Student: Within the patch of this target that a binder can cover, one residue stands out: a lone tryptophan on a strand, set among methionines and aliphatic side chains, with charged helix residues close by. The target is a muconolactone Delta-isomerase family protein from Aurantimicrobium, and the binder is a nanobody.
Target sequence: MSEFMVISTFKPGTDMSDVMKVVEEEKLKVKELQAAGRMGQIFLAVPQGKVFINLDAEDAVAAEAAVKELPMSAWWDLEVFTLSGKA
Starting nanobody: QVQLVESGGGLVQAGGSLRLSCAASGFTDSINMLAWYRQAPGKEREWVAAILVLYGIPRYADSVKGRFTISRDNAKNTVYLQMNSLKPEDTAVYYCNVAAADRGGRTYDYWGQGTQVTVSA

Folding the sequences together gives this model.
Amino acid sequence: MSEFMVISTFKPGTDMSDVMKVVEEEKLKVKELQAAGRMGQIFLAVPQGKVFINLDAEDAVAAEAAVKELPMSAWWDLEVFTLSGKA
Amino acid sequence: QVQLVESGGGLVQAGGSLRLSCAASGFTDSINMLAWYRQAPGKEREWVAAILVLYGIPRYADSVKGRFTISRDNAKNTVYLQMNSLKPEDTAVYYCNVAAADRGGRTYDYWGQGTQVTVSA
């Protein structure tokens, strides 16, 4: 298991009325993944419109796949970073 | 009883500014989204701006990006729309919209009565 940070940004032109339809499912999936220990803390960069998702996973592909379980990921561009340590 | 009351509309010259307010009361359920829509005469209602409450992310229609800012007052269930650099094409009735969910996850929308914004050349 390694630690990752996945940075999620809504794609340009995303229709928020479509996103609103899945908010309840998103809430439940976030809680489920956190309770299972598959998703850690979520950090919000509100002015920049970015969501930072901390995860433990086997590799970067598994980390990305876990974020893609979130319904809103259908409208996200994802960047995956392996975390090598803390300063 | 849920109520949404818009205010702050009016007549303004092009290039001017207005600040719309939406006072929300009577909500017992989770608020998922706070939004503004507008409807010009003879046109369909269109989305203007929204706050996705779960992640606090504001989003804007392309036609208003850089000119309009949506915000909320954390202490009051009040959402604002700051409208700068107004254009005649912004003339419309502006509606406050709240999307909420009950404890069982059922979702529903609430709408205000609207406030008129008129931008003269």
What holds the two together, and how far can the answer be trusted?

Tutor: Structures and outcomes here are all computed, not measured, so treat every effect as likely but unverified. Residues are numbered sequentially along each chain. The tryptophan is the target's Trp76, and the binder's Tyr55, in CDR2, lies against it and against Leu44, Val51 and Met72, while also hydrogen-bonding to Glu26. Around Tyr55, CDR2 supplies Leu52, Leu54, Ile57 and Arg59. CDR1 adds Asn32, which hydrogen-bonds to the target's Glu24 and Lys27, and Met33, which meets Met20. Trp47, a framework residue, sits against Met16, and Ala101 of CDR3 touches Glu24.

Student: Start with Leu52 in CDR2. What does it do, and what follows from L52A?

Tutor: Leu52 fills a greasy spot formed by the target's Phe10, Met16, Met20 and Met72. With L52A, predicted binding is strongly reduced, and the template stays as it is. The model no longer places Ala52 reliably, so there are no new contacts to read. A likely reason is that alanine is too small to replace the nonpolar surface leucine offers.

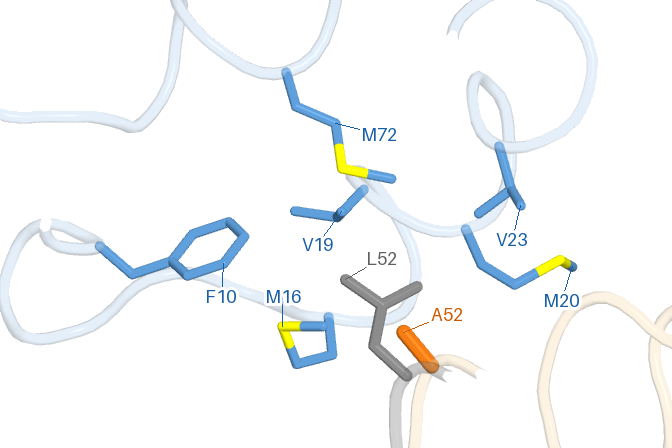
Close-up of L52A, with the old side chain gray, the new one orange and the target's Phe10, Met16, Val19, Met20, Val23 and Met72 blue. Dashes in these pictures mark polar contacts in a single prediction; some don't hold up in repeat predictions, and the text doesn't count them.

Student: Next is D109N, near the end of CDR3. Does Asp109 touch the target at all?

Tutor: Not in any lasting way. Predicted binding is essentially unchanged by the replacement, and the starting design remains the template. Asn109 finds no stable partner on the target either. Removing a negative charge probably matters little where neither side chain meets the target.

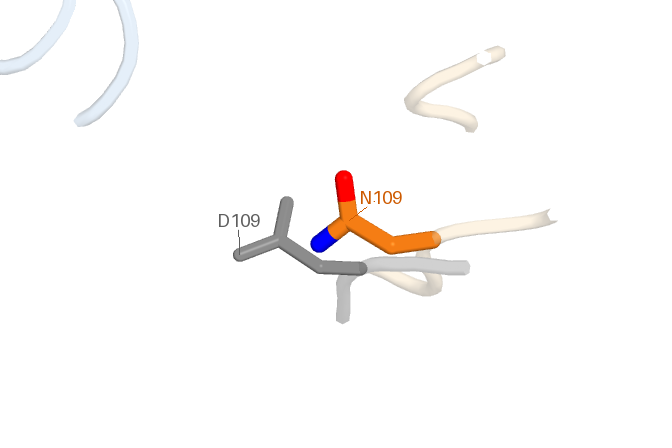
Close-up of D109N, where no target residue is close enough to be drawn.

Student: What about A99G, also in CDR3? Alanine has little side chain to lose.

Tutor: Ala99 has no steady contact with the target. The variant nevertheless ranks better, so A99G is carried forward into the template. Gly99 makes only a marginal contact with the target's Met20, which is too little to account for the gain. Glycine is smaller and more flexible, so the loop may settle more easily, but that is an inference the contacts cannot confirm.

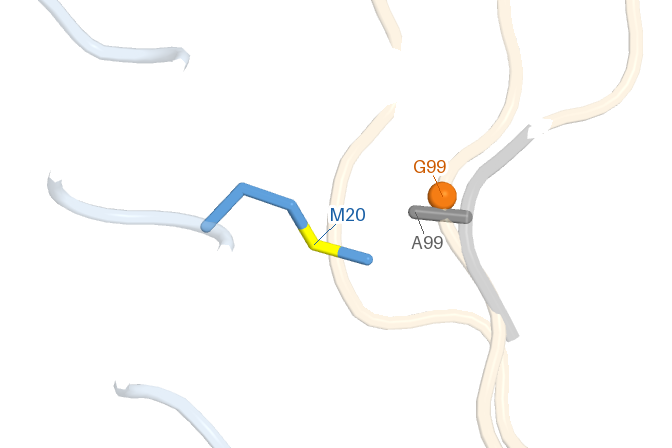
Close-up of A99G, with the target's Met20.

Student: On that new template, consider G56Q in CDR2. Gly56 sits beside Tyr55, so is there room to reach further?

Tutor: Gly56 only grazes the target's Val46. The predicted effect of the replacement is close to nil, and the template does not change. Gln56 does reach further, resting against both Leu44 and Val46. The added contact may be offset by a cost that the contact list does not show, such as holding a longer, flexible side chain in place.

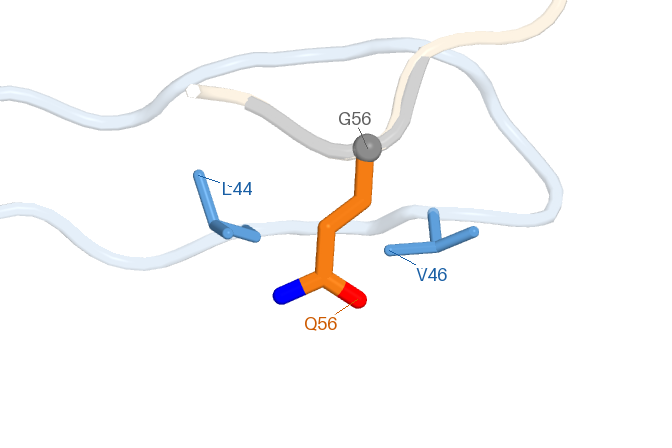
Close-up of G56Q, with the target's Leu44 and Val46.

Student: Back to position 52. If alanine is a poor substitute there, what about going larger, with L52F?

Tutor: In the current template, Leu52 touches Phe10, Met16, Val19 and Met72 of the target. L52F is predicted to bind far worse, and it is not kept. Phe52 has no dependable position in the model. Phenylalanine is just as greasy as leucine, so the trouble is more likely its size and flat shape than its polarity.

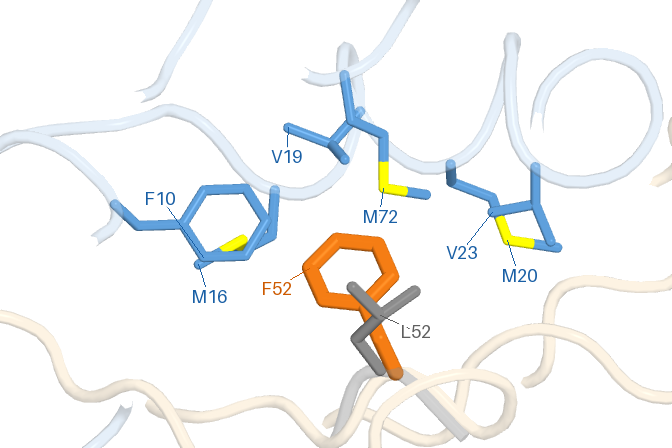
Close-up of L52F, with the target's Phe10, Met16, Val19, Met20, Val23 and Met72.

Student: Now a double replacement, S30Q/R59V. Ser30 is in CDR1 and Arg59 in CDR2. What do the two contribute beforehand?

Tutor: Ser30 makes only a slight contact with the target's Lys27. Arg59 does much more: it lies along Phe10 and Met16 and hydrogen-bonds to the backbone of Lys11. The pair ranks worse than the template, which is kept. Gln30 now sits against Val46, and Val59 keeps only Met16. Valine cannot make arginine's hydrogen bond, which may be part of the loss. However, the whole binder also settles in a different pose, and the two changes were never separated.

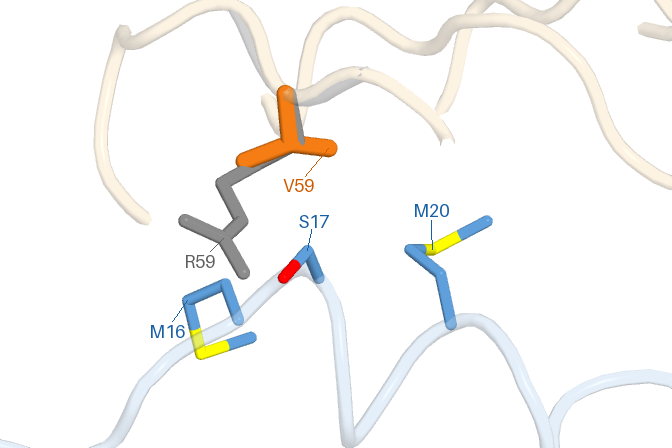
Close-up of R59V, with the old binder laid onto the new pose and the target's Met16, Ser17 and Met20.

Student: And L52W, the largest aromatic at position 52?

Tutor: Leu52 still has the same four neighbors: Phe10, Met16, Val19 and Met72. L52W is expected to reduce affinity greatly, so leucine stays. The model gives Trp52 no trustworthy placement. Together with the alanine and phenylalanine variants, this suggests a space matched to leucine's size, with smaller and bulkier side chains both fitting poorly.

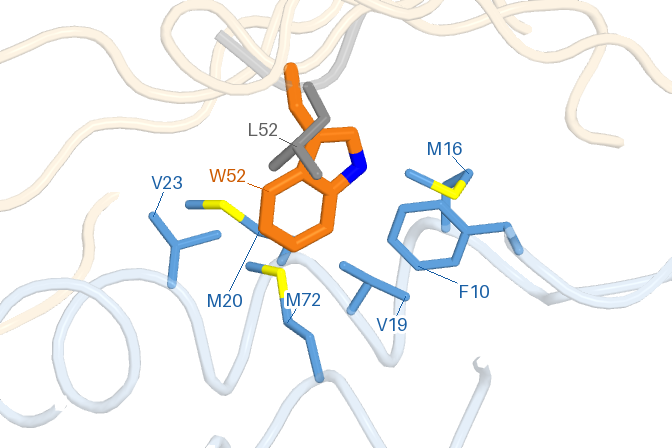
Close-up of L52W, with the variant laid onto the earlier design's pose and the target's Phe10, Met16, Val19, Met20, Val23 and Met72.

Student: Consider L54M/D109N. The second replacement has been seen alone, but what does Leu54 touch?

Tutor: Leu54, in CDR2, rests on the target's Glu26 and Lys27, while Asp109 now has a faint contact with Met20. The double variant ranks better and becomes the template. Met54 keeps both of leucine's neighbors, and Asn109 loses the faint touch on Met20. Methionine's longer, more flexible chain may suit the nonpolar parts of those two charged residues. D109N alone did little in the starting design, which hints that L54M matters more, but no variant isolates it.

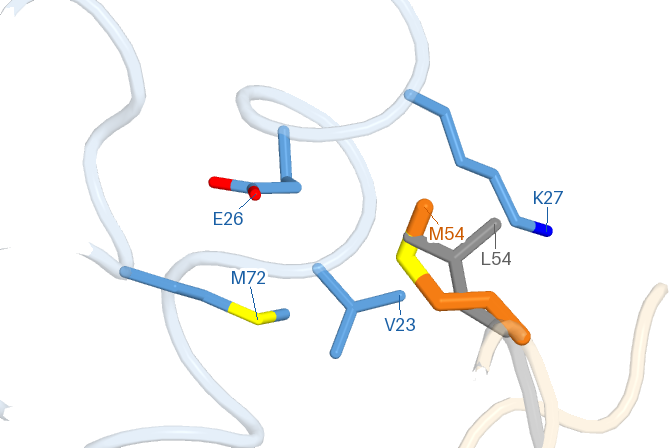
Close-up of L54M, with the target's Val23, Glu26, Lys27 and Met72.

Student: With Met54 and Asn109 in place, take A100W in CDR3. Could a large aromatic find something to hold?

Tutor: Ala100 has only a slight contact with Met20. The variant ranks worse, and the template is retained. Trp100 manages no more than that same slight contact, and the surroundings shift. Met54 gains Val23, Pro58 gains Val46 and Thr107 gains Lys21, but Asn32 loses its hydrogen bond to Lys27, and Trp47 and Ala50 both lose Met16. The bulk of tryptophan probably disturbs neighbors that were already well placed.

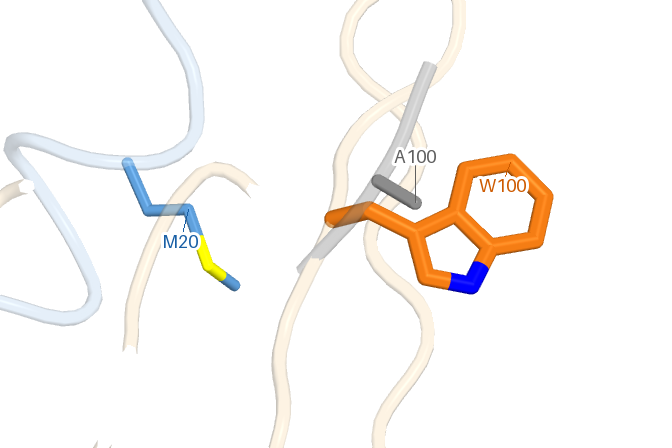
Close-up of A100W, with the target's Met20.

Student: Ala50, at the start of CDR2, is small too. What does A50R do?

Tutor: Ala50 sits directly against the target's Met16. With arginine there, predicted binding falls sharply, and the replacement is dropped. Arg50 cannot be placed with any confidence. A long, charged side chain is probably a poor match for a tight spot facing a nonpolar methionine.

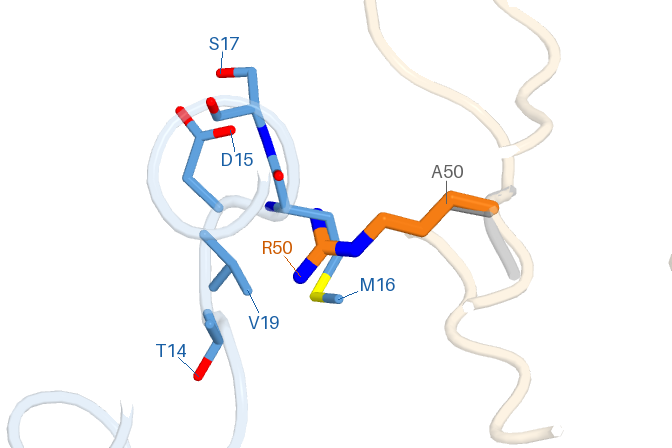
Close-up of A50R, with the variant laid onto the earlier design's pose and the target's Thr14, Asp15, Met16, Ser17 and Val19.

Student: Now G56Q again, this time with Met54 and Asn109 present. Is there any reason to expect a different answer?

Tutor: The old residue is no different: Gly56 still only brushes Val46. This time, though, the variant is predicted to bind better, and G56Q joins the template. Gln56 again lies against Leu44 and Val46, while Leu52 gives up Val19 and Ile57 gives up Gly49. Its own contacts match those of the earlier attempt, so they cannot explain why the result differs. The changed background presumably matters, though how is unclear.

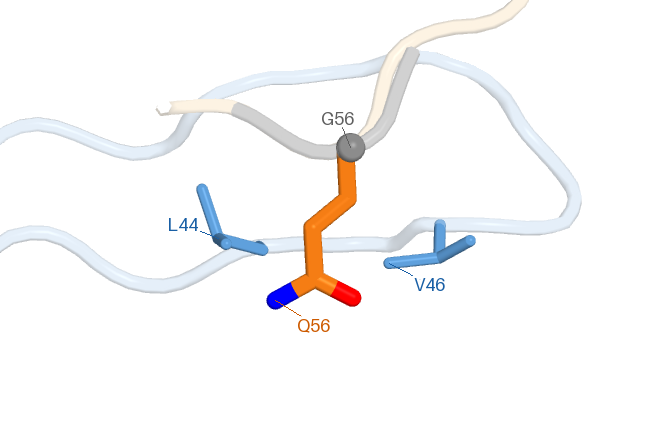
Close-up of G56Q, with the target's Leu44 and Val46.

Student: Next is M54D. Met54 lies between a target glutamate and a target lysine, so could an acid work?

Tutor: Met54 touches both Glu26 and Lys27. Even so, M54D is expected to reduce affinity severely, and methionine stays. Asp54 has no reliable position in the model. Aspartate is short and negatively charged, so it would give up methionine's nonpolar surface and probably be repelled by Glu26, whatever attraction Lys27 offers.

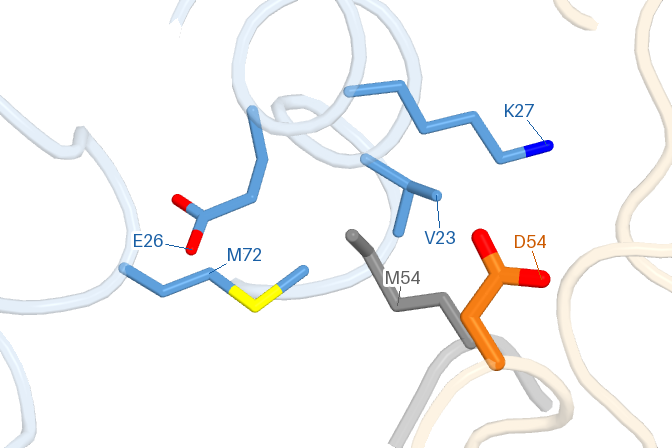
Close-up of M54D, with the target's Val23, Glu26, Lys27 and Met72.

Student: If tryptophan is too much at position 100, what about A100I?

Tutor: Ala100 still makes just its slight contact with Met20. Predicted binding is reduced, and alanine is kept. Ile100 has no stable contact with the target. Leu52 regains Val19 and Ile57 regains Gly49, but Asn32 loses Met20. As with tryptophan, extra bulk here brings no useful contact and may push on the rest of the loop.

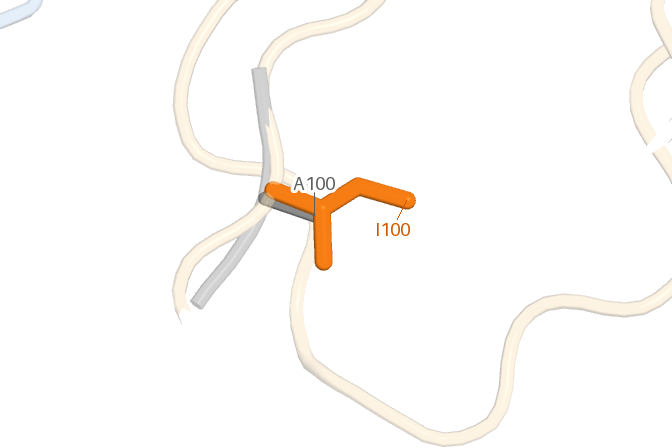
Close-up of A100I, where no target residue is close enough to be drawn.

Student: S30W/N32R changes CDR1 twice. What is at stake?

Tutor: Ser30 offers little beyond a slight touch on Lys27. Asn32 is busy: it sits against Met20 and Val23 and hydrogen-bonds to both Glu24 and Lys27. The double variant ranks far worse and is set aside. Arg32 keeps Met20 and Val23 and forms a salt bridge with Glu24, but its positive charge now lies close to that of Lys27. Trp30 finds no steady contact. Several neighbors gain contacts, while Gln56 loses Val46. Repulsion from Lys27 is a plausible contributor, but the pair cannot be untangled.

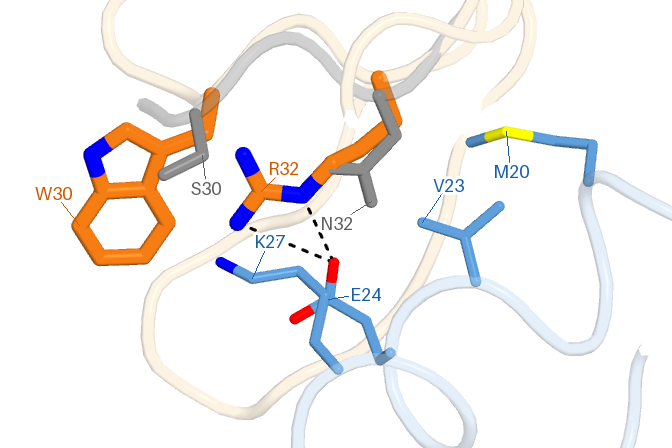
Close-up of N32R and S30W, with the target's Met20, Val23, Glu24 and Lys27.

Student: Then L52Y/R59W, two aromatics in CDR2. What do they displace?

Tutor: They displace Leu52, set against Phe10, Met16 and Met72, and Arg59, which covers Phe10 and Met16 and hydrogen-bonds to the backbone of Lys11. The predicted effect is strongly negative, and the template stands. Neither Tyr52 nor Trp59 is placed reliably. Tyr52 probably meets the same size problem as the other aromatics at that position, but the share due to R59W is unknown.

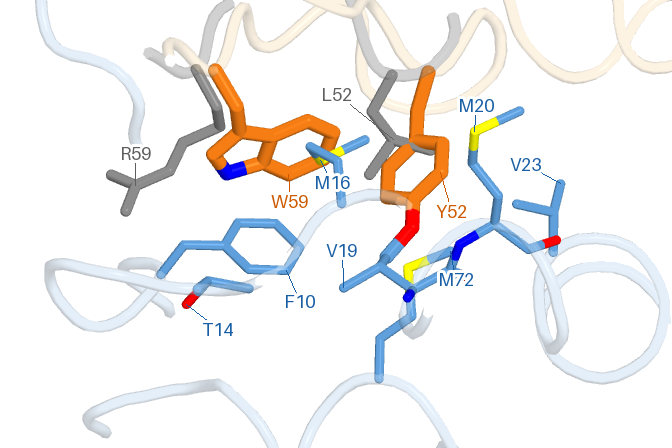
Close-up of L52Y and R59W, with the target's Phe10, Thr14, Met16, Val19, Met20, Val23 and Met72.

Student: Gln56 is neutral. Does Q56E, of similar length but charged, change anything?

Tutor: Gln56 lies against Leu44 and Val46. Predicted binding is practically unchanged, so glutamine stays. Glu56 holds the same two neighbors, while Leu52 gains Val19, Ile57 gains Gly49 and Thr107 gains Met20. The side chain's reach may matter more than its charge here.

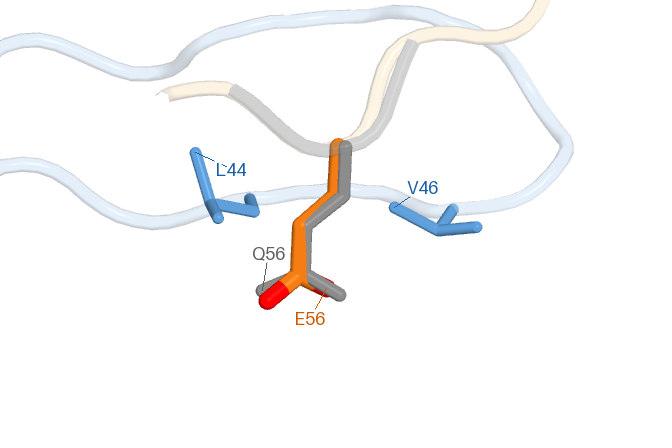
Close-up of Q56E, with the target's Leu44 and Val46.

Student: What about an aromatic pair, Q56F/G99Y, one in CDR2 and one in CDR3?

Tutor: Gln56 covers Leu44 and Val46, and Gly99 only skims Met20. The variant ranks far worse, and neither replacement is carried forward. Yet Phe56 keeps both of glutamine's neighbors, Tyr99 sits more fully on Met20, and Ser30 even gains a hydrogen bond to Lys27. The contacts therefore don't explain the loss. Two bulky rings may strain the loops, but which one does the harm is unresolved.

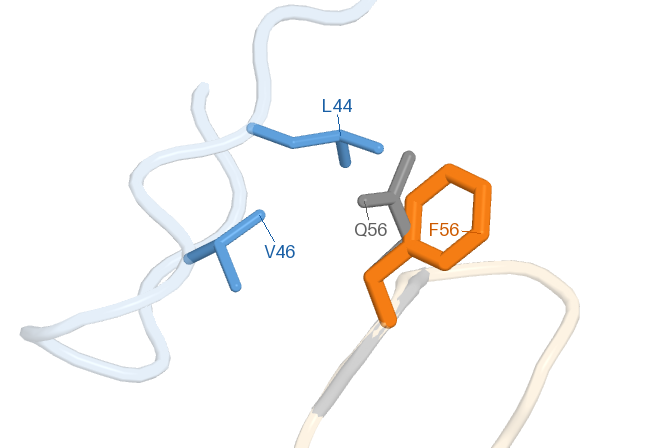
Close-up of Q56F, with the target's Leu44 and Val46.

Student: That leaves the residue facing the tryptophan. What does Y55K do?

Tutor: Tyr55 touches Glu26, Leu44, Val51, Met72 and Trp76, and hydrogen-bonds to Glu26. Y55K is predicted to bind far worse, and tyrosine stays. Lys55 has no dependable placement. Lysine could in principle attract Glu26, but it lacks the aromatic ring that suits the nonpolar surface around Trp76, which is probably the greater loss.

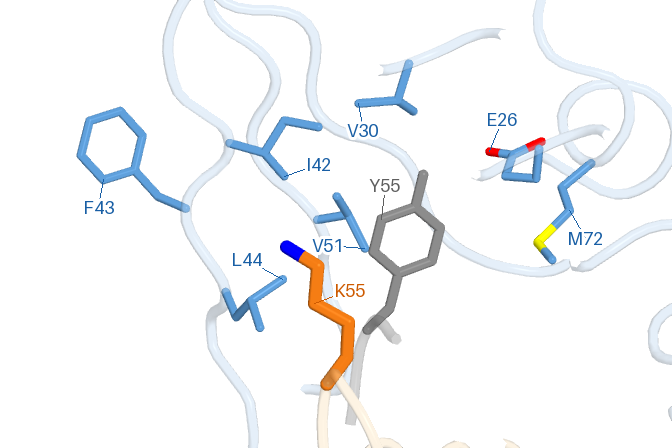
Close-up of Y55K, with the variant laid onto the earlier design's pose and the target's Glu26, Val30, Ile42, Phe43, Leu44, Val51 and Met72.

Student: Which design comes out best overall, and how does it differ from the start?

Tutor: The best is the template carrying A99G, L54M, D109N and G56Q, which ranks far better than the starting design.
Best design: QVQLVESGGGLVQAGGSLRLSCAASGFTDSINMLAWYRQAPGKEREWVAAILVMYQIPRYADSVKGRFTISRDNAKNTVYLQMNSLKPEDTAVYYCNVGAADRGGRTYNYWGQGTQVTVSA
Its modelled interface keeps the original core, and Trp47 now also hydrogen-bonds to the target's Asp15.

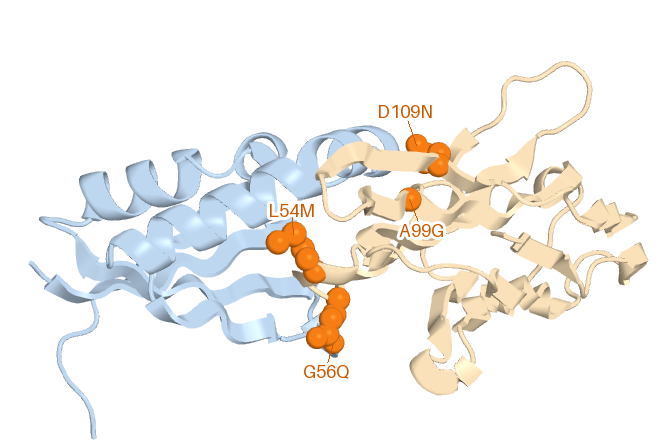
The whole final complex, with the target pale blue, the binder pale orange and the side chains that differ from the start shown as orange spheres.

Student: So what does this target want from a binder?

Tutor: The predictions favor a CDR2 that is nonpolar at its center. Position 52 wants leucine: alanine, phenylalanine and tryptophan each cost a great deal, and tyrosine fails too, though only alongside R59W. Position 55 wants tyrosine, for the nonpolar surface around Trp76 and the hydrogen bond to Glu26; lysine does not replace it. Position 54 favors a flexible nonpolar side chain such as methionine, and aspartate should be avoided beside Glu26. Position 50 should stay small against Met16. At 56, glutamine or glutamate can cover Leu44 and Val46, though glutamine's benefit depends on the rest of the design.

Arg59 and Asn32 look worth keeping for their hydrogen bonds, but each was replaced only together with another residue, so that advice is tentative. In CDR3, glycine at 99 is favored and alanine at 100 should stay small, since both larger side chains tried there rank worse. Position 109 seems to tolerate either asparagine or aspartate. Above all, more contact is not always better: bulk that touches the target can still come with a poorer prediction.